Changing a nanobody against a peptidyl-prolyl cis-trans isomerase

The target is a peptidyl-prolyl cis-trans isomerase, or one domain of it: MATTTPSGLQIDDVQTGSGAEAKAGRSVQVHYTGWLHDPKAPNGRGQKFDSSKDRNDPFEFSLGAGMVIRGWDEGVQGMKEGGVRVLTIPAELGYGARGAGGVIPPNATLVFEVELLKA

The starting nanobody, numbered sequentially along its chain: EVQLVESGGGLVQTGDSLRLSCAASGSTKGINDMAWFRQAPGKQRELVARVNQILYETYADFAKVRFTISRDTAKQTVYLQMSSLRPEDTAVYYCAVYKRGAYYWGQGTQVTVSS

Backbone model:
């Protein structure tokens, strides 16, 4: 069920939720796990760099507002509560050539697993 | 309640580097943004940089090239690496966290850049 959007974002709906739908302009709450993409790793999941589940600290943000990387603003839209998506995010939709504070290297492709808790 | 402990300010010369640090403690769940602001004498407090839980960084224009924000989410600690400092960077630098719709502020640390 993986698809690639025109922007180059790859979306795999691992589980379709049944509750409220995540829409741009609304606040959403997710659990997530992020890995650096590694084509040699199982499912492309290289080094894990963060997980809100490990901290039991769900992340809340305004969807479509440019408060997160573009791959999230695009890829979380249309999820329903209880759903799980895996997003493979090319660098131009992620942290670009700049990376992020020594944790995300320049030009990194990322894999995120996102569970929508509240929409 | 969230408590913020800042460190790393001081007097430096033009061209020097300085690293500010701020640790959040207490009730730290729900922190979205950790940020640095600054306030020079006679001026309004202005954003320098912020970083959210997923490490997405936002910089003021003056900071984009010379400053780097980073966050250690496990320690709930935010850093500001300042390079090529100039006298106009002289200000009180404030750590802030955004949690549940509100900002919480540190007491500030003075950075003074002499020629």
């Amino acid at each position: 069920m993986a698809t690639t959007t025109p922007s180059g974002l790859q979306i795999d709906d691992v589980q379709t939720g049944s509750g409220a739908e995540a829409k741009a302009g609304r606040s959403v709450q997710v659990h997530y796990t992020g890995w650096l993409h590694d084509p040699k790793a199982p499912n492309g999941r290289g080094q894990k760099f963060d997980s809100s589940k490990d901290r039991n600290d769900p992340f809340e943000f305004s969807l479509g507002a440019g408060m997160v990387i573009r791959g999230w603003d695009e890829g979380v839209q249309g999820m329903k509560e209880g759903g799980v998506r895996v997003l493979t995010i090319p660098a131009e939709l992620g942290y670009g050539a700049r990376g992020a504070g020594g944790v995300i290297p320049p030009n990194a492709t990322l894999v995120f697993e996102v569970e929508l808790l509240k929409a | 309640e969230v408590q913020l402990v800042e460190s790393g300010g001081g007097l430096v010369q033009t061209g020097d580097s300085l690293r500010l640090s701020c640790a959040a403690s207490g009730s730290t769940k729900g922190i979205n943004d950790m940020a640095w602001f600054r306030q020079a004498p006679g001026k309004q407090r202005e954003l320098v940089a912020r970083v959210n839980q997923i490490l997405y960084e936002t910089y003021a224009d003056f900071a984009k090239v010379r400053f780097t924000i980073s966050r250690d989410t496990a320690k709930q600690t935010v850093y500001l690496q300042m390079s090529s400092l100039r006298p106009e960077d002289t200000a009180v630098y404030y750590c802030a966290v955004y949690k549940r719709g509100a900002y919480y502020w540190g007491q500030g640390t003075q950075v003074t850049v002499s020629s």

All structures and binding changes here are computed predictions, not experimental observations.

What does N32→Q + Y59→L do to the nanobody? Its N32, in CDR1, rests on target F59 and hydrogen bonds to the backbone of target E60, while its Y59, in CDR2, lies against target R98 and hydrogen bonds to it. The modelled interface holds about level, so the starting design remains the current lead. Q32 keeps the backbone bond, but L59 only grazes R98, and contacts with target F59 and G101 are lost. These may be dispensable, though the paired changes could mask each other.

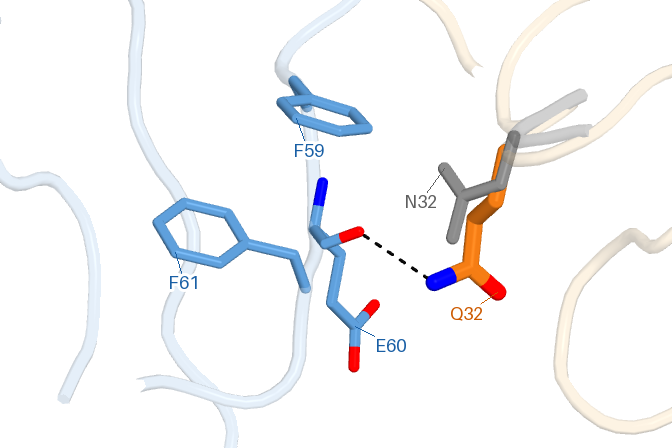
N32→Q near target F59, E60 and F61, with the old side chain gray, the new one orange and target residues blue. These views use one predicted model apiece and draw its polar contacts as dashes; the text follows the consensus of the predictions, so the two can differ.

How does Y56→A fare, given that this CDR2 tyrosine covers target M67, V68 and I69? The modelled interface deteriorates. Alanine reaches only V68, which suggests that this hydrophobic stretch of loop needs a broader side chain over it.

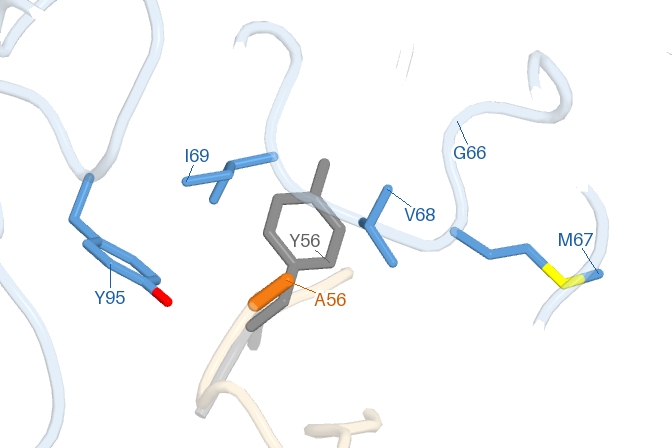
Y56→A beside target G66, M67, V68, I69 and Y95.

What about Y59→R, replacing the tyrosine that hydrogen bonds to target R98? The modelled interface is essentially unchanged, and the variant is not kept. The new arginine puts positive charge near R98, and binder contacts with target Y32 and G101 drop away. The contacts do not explain why this costs so little.

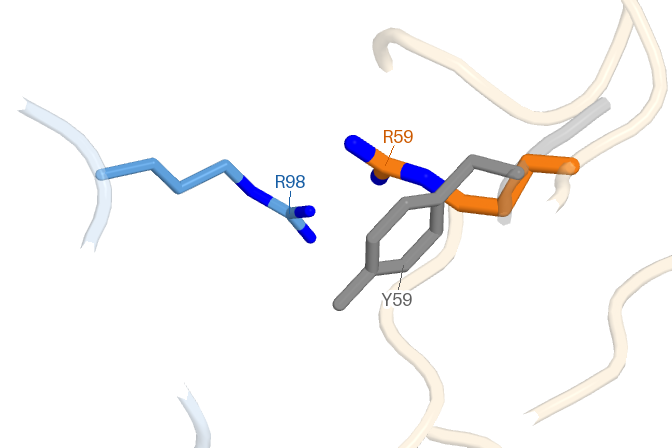
Y59→R with target R98.

Does K29→S matter, where the CDR1 lysine lies against target D57? It does, and the modelled interface deteriorates. Serine hardly reaches D57. Lysine probably suits the spot because it is long enough to meet the aspartate and carries the opposite charge.

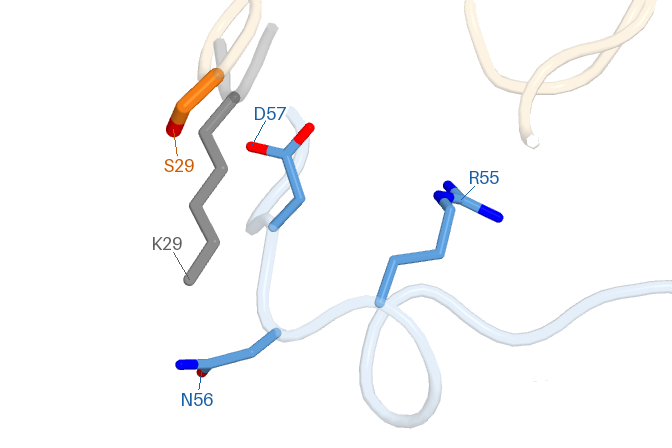
K29→S beside target R55, N56 and D57.

What happens with N52→D + Y56→L? In CDR2, N52 touches target F59 and hydrogen bonds to the backbone of target M67, and Y56 spans target M67, V68 and I69. This pair makes the modelled interface deteriorate. D52 loses the bond and makes only glancing contact, while L56 holds V68 and I69 but misses M67. Aspartate lacks asparagine's hydrogen bond donor and leucine is smaller than tyrosine, so either could be responsible.

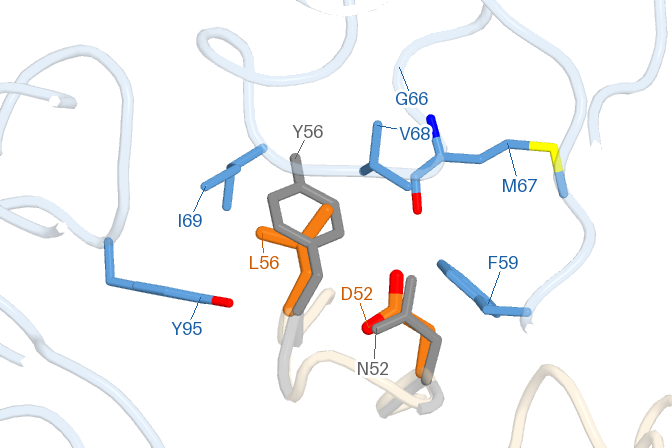
N52→D + Y56→L among target F59, G66, M67, V68, I69 and Y95.

Would T28→N make a difference at a CDR1 threonine that just brushes target D57? The modelled interface stays much the same, as does the current lead. N28 has no lasting contact with the target, so this position seems peripheral.

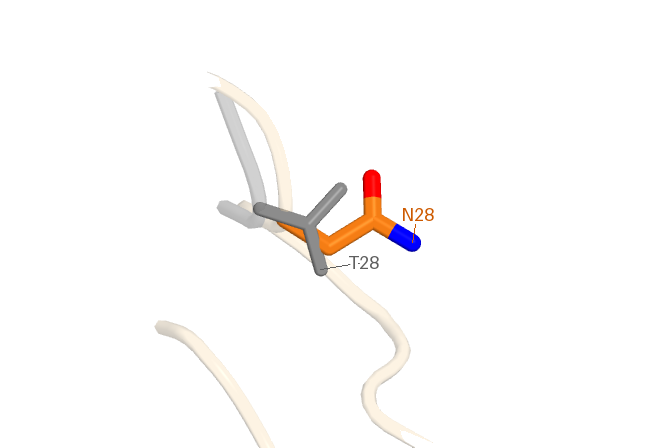
T28→N, with no target residue near enough to be drawn.

How about N32→S, shortening the asparagine that touches target F59 and bonds to the backbone of target E60? The modelled interface improves, and this variant becomes the current lead. Serine stays on F59 but gives up the E60 bond. Binder Q53 trades its bond to the target D57 backbone for one to target R55, and contacts with target G101 fade. A small shift in how the loops sit may be the benefit, though the contacts give no clear cause.

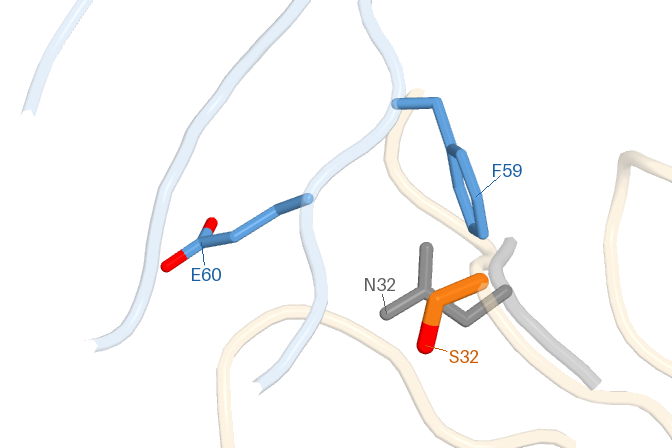
N32→S beside target F59 and E60.

On this new background, what comes of K29→P at the lysine resting on target D57? The modelled interface deteriorates. Like serine, proline makes only faint contact with D57. It also restricts the backbone, but the loss of reach and charge is the likely explanation common to both.

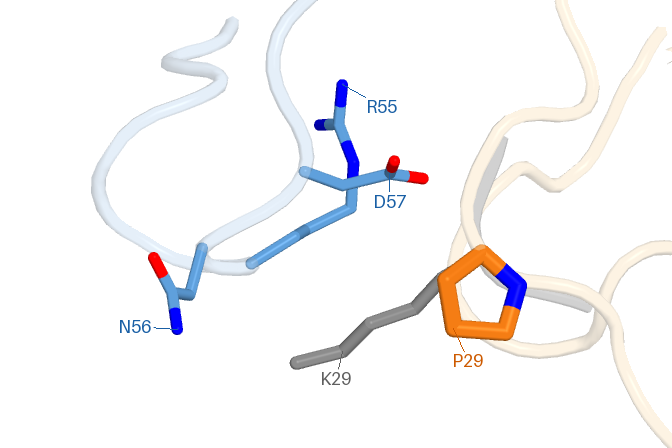
K29→P beside target R55, N56 and D57.

What does S32→K do at the serine touching target F59? The modelled interface deteriorates sharply. The nanobody can no longer be placed on the target with confidence, which leaves no reliable contacts from which to read a reason.

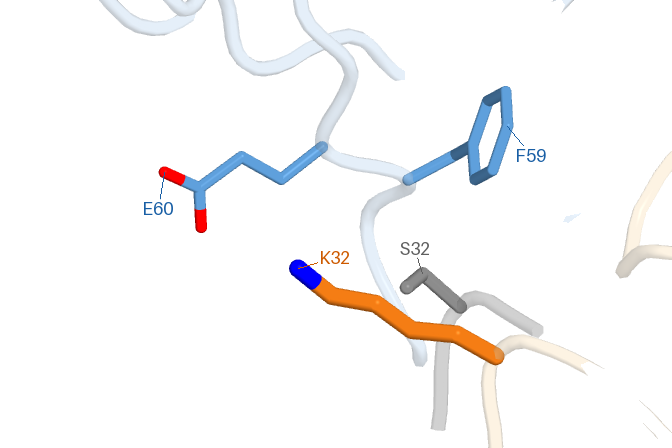
S32→K beside target F59 and E60.

And K29→F + N52→D, replacing the lysine on target D57 and the asparagine that touches target F59 and bonds to the target M67 backbone? Together they make the modelled interface deteriorate. F29 lies against target D57 and P58. D52 keeps F59 but loses the M67 bond, while binder R50 gains a bond to that same backbone. The new contacts apparently fail to make up for the missing charge at 29, the missing amide at 52, or both.

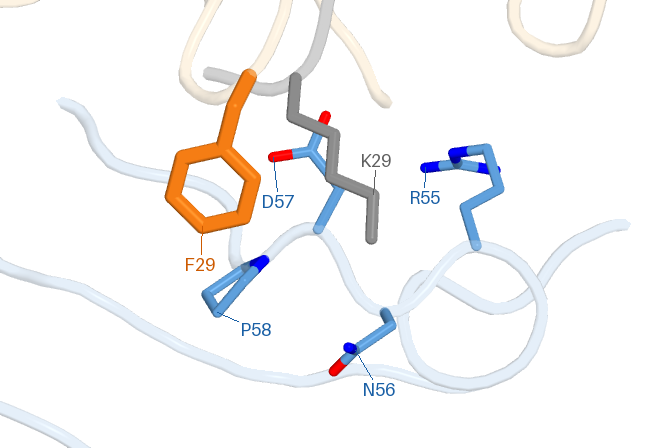
K29→F beside target R55, N56, D57 and P58.

Where does Y56→M lead, with a flexible chain replacing the ring over target M67, V68 and I69? The modelled interface deteriorates badly. Methionine holds only V68, and binder Q53 switches from target R55 back to the D57 backbone. Alongside alanine and leucine, this suggests that hydrophobicity is not enough, and that the broad ring is what covers the patch.

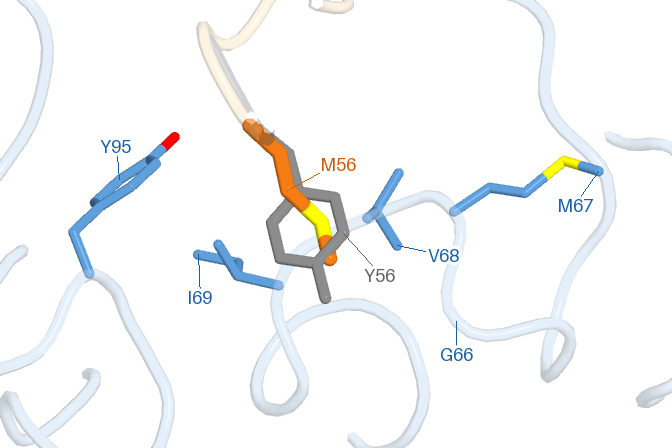
Y56→M beside target G66, M67, V68, I69 and Y95.

What of R100→Y in CDR3, where the arginine has no persistent contact with the target? The modelled interface deteriorates. The tyrosine only skims target E60, and binder K29 loses its hold on target D57. The cost may be indirect, through loop positioning or the removal of positive charge near an acidic residue.

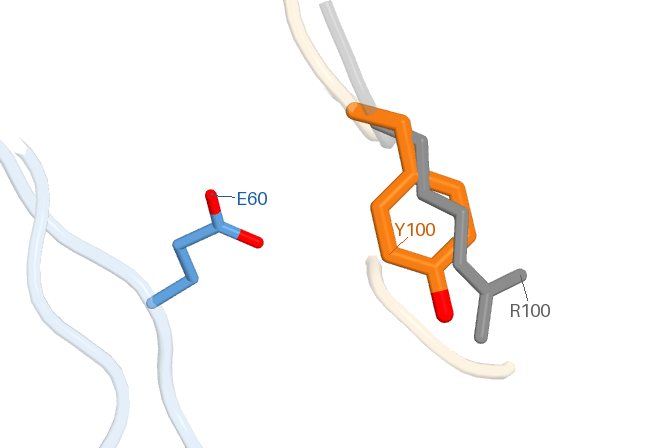
R100→Y with target E60.

How does the design take G30→D + Y59→R? Binder G30 hydrogen bonds through its backbone to target D57, and binder Y59 by now only brushes target R98. A steep deterioration of the modelled interface follows. D30 keeps the backbone bond but brings negative charge close to D57, R59 brings positive charge close to R98, and binder K29 comes off D57. Since Y59→R alone was neutral on the starting design, D30 is the likelier culprit, although it is never tested alone.

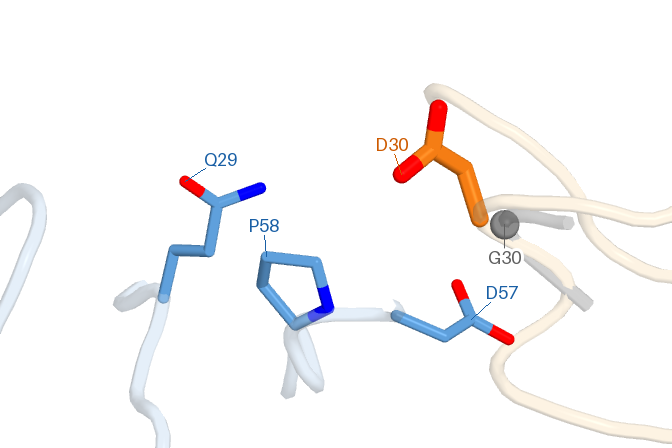
G30→D near target Q29, D57 and P58.

What is the effect of S32→T + L55→A, at the serine on target F59 and the CDR2 leucine on target V103? The modelled interface deteriorates markedly. T32 still meets F59, but A55 leaves V103 and only grazes target Y95 and A100. Hydrogen bonds appear to target D57, R98 and G101, while the one to target R55 goes. Lost hydrophobic bulk at binder position 55 is a plausible cause, though the threonine may contribute.

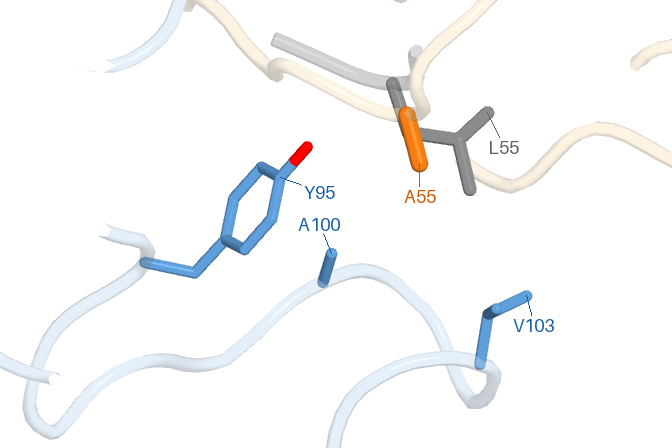
L55→A beside target Y95, A100 and V103.

What about S32→R + L55→F, at those same residues on target F59 and V103? Here the modelled interface improves, and both changes pass into the current lead. R32 lies against F59, and F55 reaches target D50 as well as V103. Binder E57 meets target A100 and bonds to the G101 backbone, binder Q53 returns from target R55 to the D57 backbone, and binder N52 leaves F59. The larger ring may fill its space better, but neither change can be credited separately.

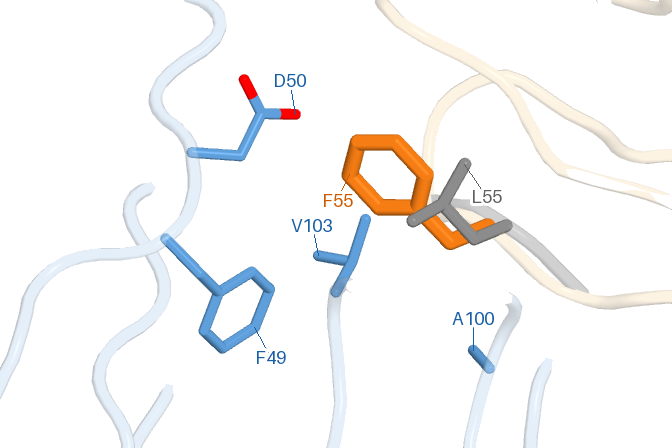
L55→F among target F49, D50, A100 and V103.

How does N52→H + I54→Y turn out? Binder N52 bonds to the target M67 backbone. Binder I54, also in CDR2, sits in a pocket of target Y32, F59, V68 and W72, with its own backbone bonded to target Y95. The modelled interface deteriorates severely, and no dependable placement emerges. Tyrosine may fit the pocket poorly, or histidine may disturb the approach to M67.

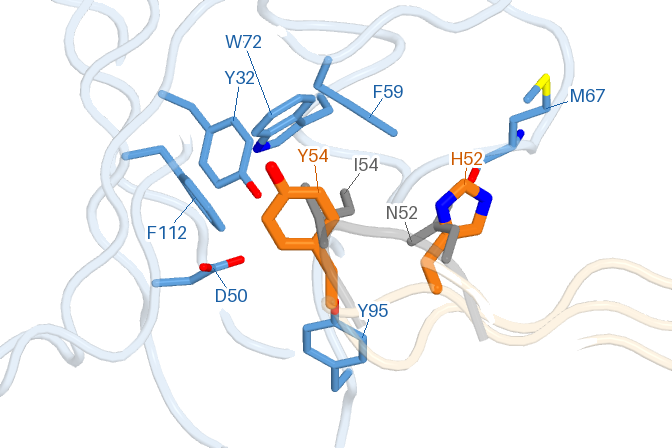
N52→H + I54→Y among target Y32, D50, F59, M67, W72, Y95 and F112.

What happens with R32→K, swapping one basic residue for another against target F59? The modelled interface deteriorates by a wide margin. Lysine loses F59 and only brushes target E60. It has now fared poorly on two backgrounds, so positive charge alone seems insufficient. Arginine's flat guanidinium group may sit against the aromatic ring in a way that lysine's tip cannot.

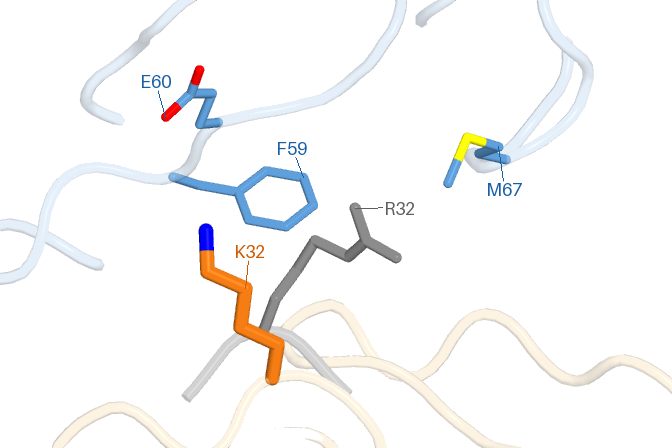
R32→K beside target F59, E60 and M67.

What does I54→L + F55→P do, changing the isoleucine in the pocket of target Y32, F59, V68 and W72 and the phenylalanine on target D50 and V103? The modelled interface deteriorates heavily, leaving the nanobody's position uncertain. Leucine branches differently from isoleucine, and proline removes the aromatic ring while constraining the loop. Either could unseat CDR2.

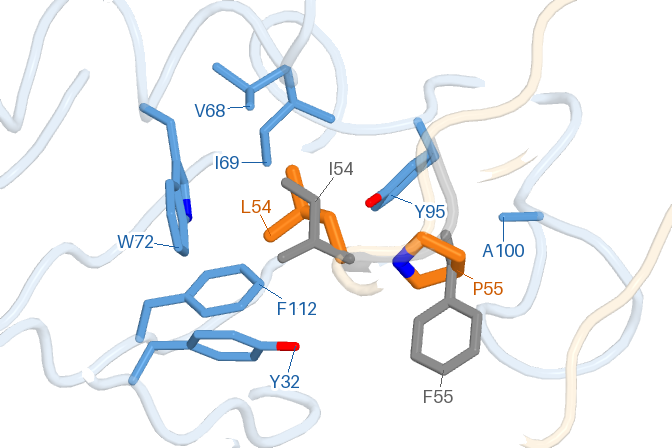
I54→L + F55→P among target Y32, V68, I69, W72, Y95, A100 and F112.

The best design overall is the S32→R + L55→F variant, which differs from the start by N32→R + L55→F. Its modelled interface is greatly improved over the starting one, though predicted with only moderate confidence.

Its sequence is: EVQLVESGGGLVQTGDSLRLSCAASGSTKGIRDMAWFRQAPGKQRELVARVNQIFYETYADFAKVRFTISRDTAKQTVYLQMSSLRPEDTAVYYCAVYKRGAYYWGQGTQVTVSS

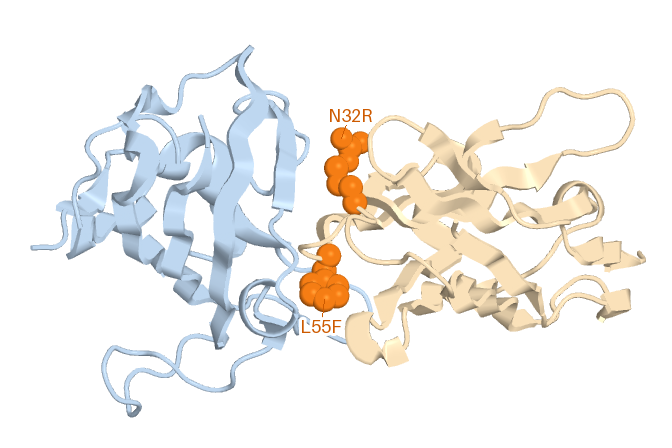
The whole final complex, with the target pale blue, the binder pale orange and side chains that differ from the start as orange spheres.

For this target, the predictions favor a hydrophobic run in the binder's CDR2. I54 occupies the pocket of target Y32, F59, V68 and W72, a bulky residue such as F55 meets target D50 and V103, and Y56 covers target M67, V68 and I69. Beside them, binder N52 offers an amide to the target M67 backbone, and binder Q53 hydrogen bonds to target Y32 and D57. The evidence is firmest for Y56, since 52, 54 and 55 change only in pairs and 53 is never varied.

In CDR1, the predictions favor lysine at 29 and glycine at 30 next to target D57, and serine or, alongside F55, arginine at 32 against target F59. They also favor keeping R100 in CDR3, while binder positions 28 and 59 look more forgiving. They weigh against lysine at 32, short uncharged residues at 29 and non-aromatic replacements at 56, and more tentatively against aspartate at 30 or 52 and alanine or proline at 55. Extra hydrogen bonds are a poor guide here, and the predictions appear to reward well-fitted hydrophobic side chains more.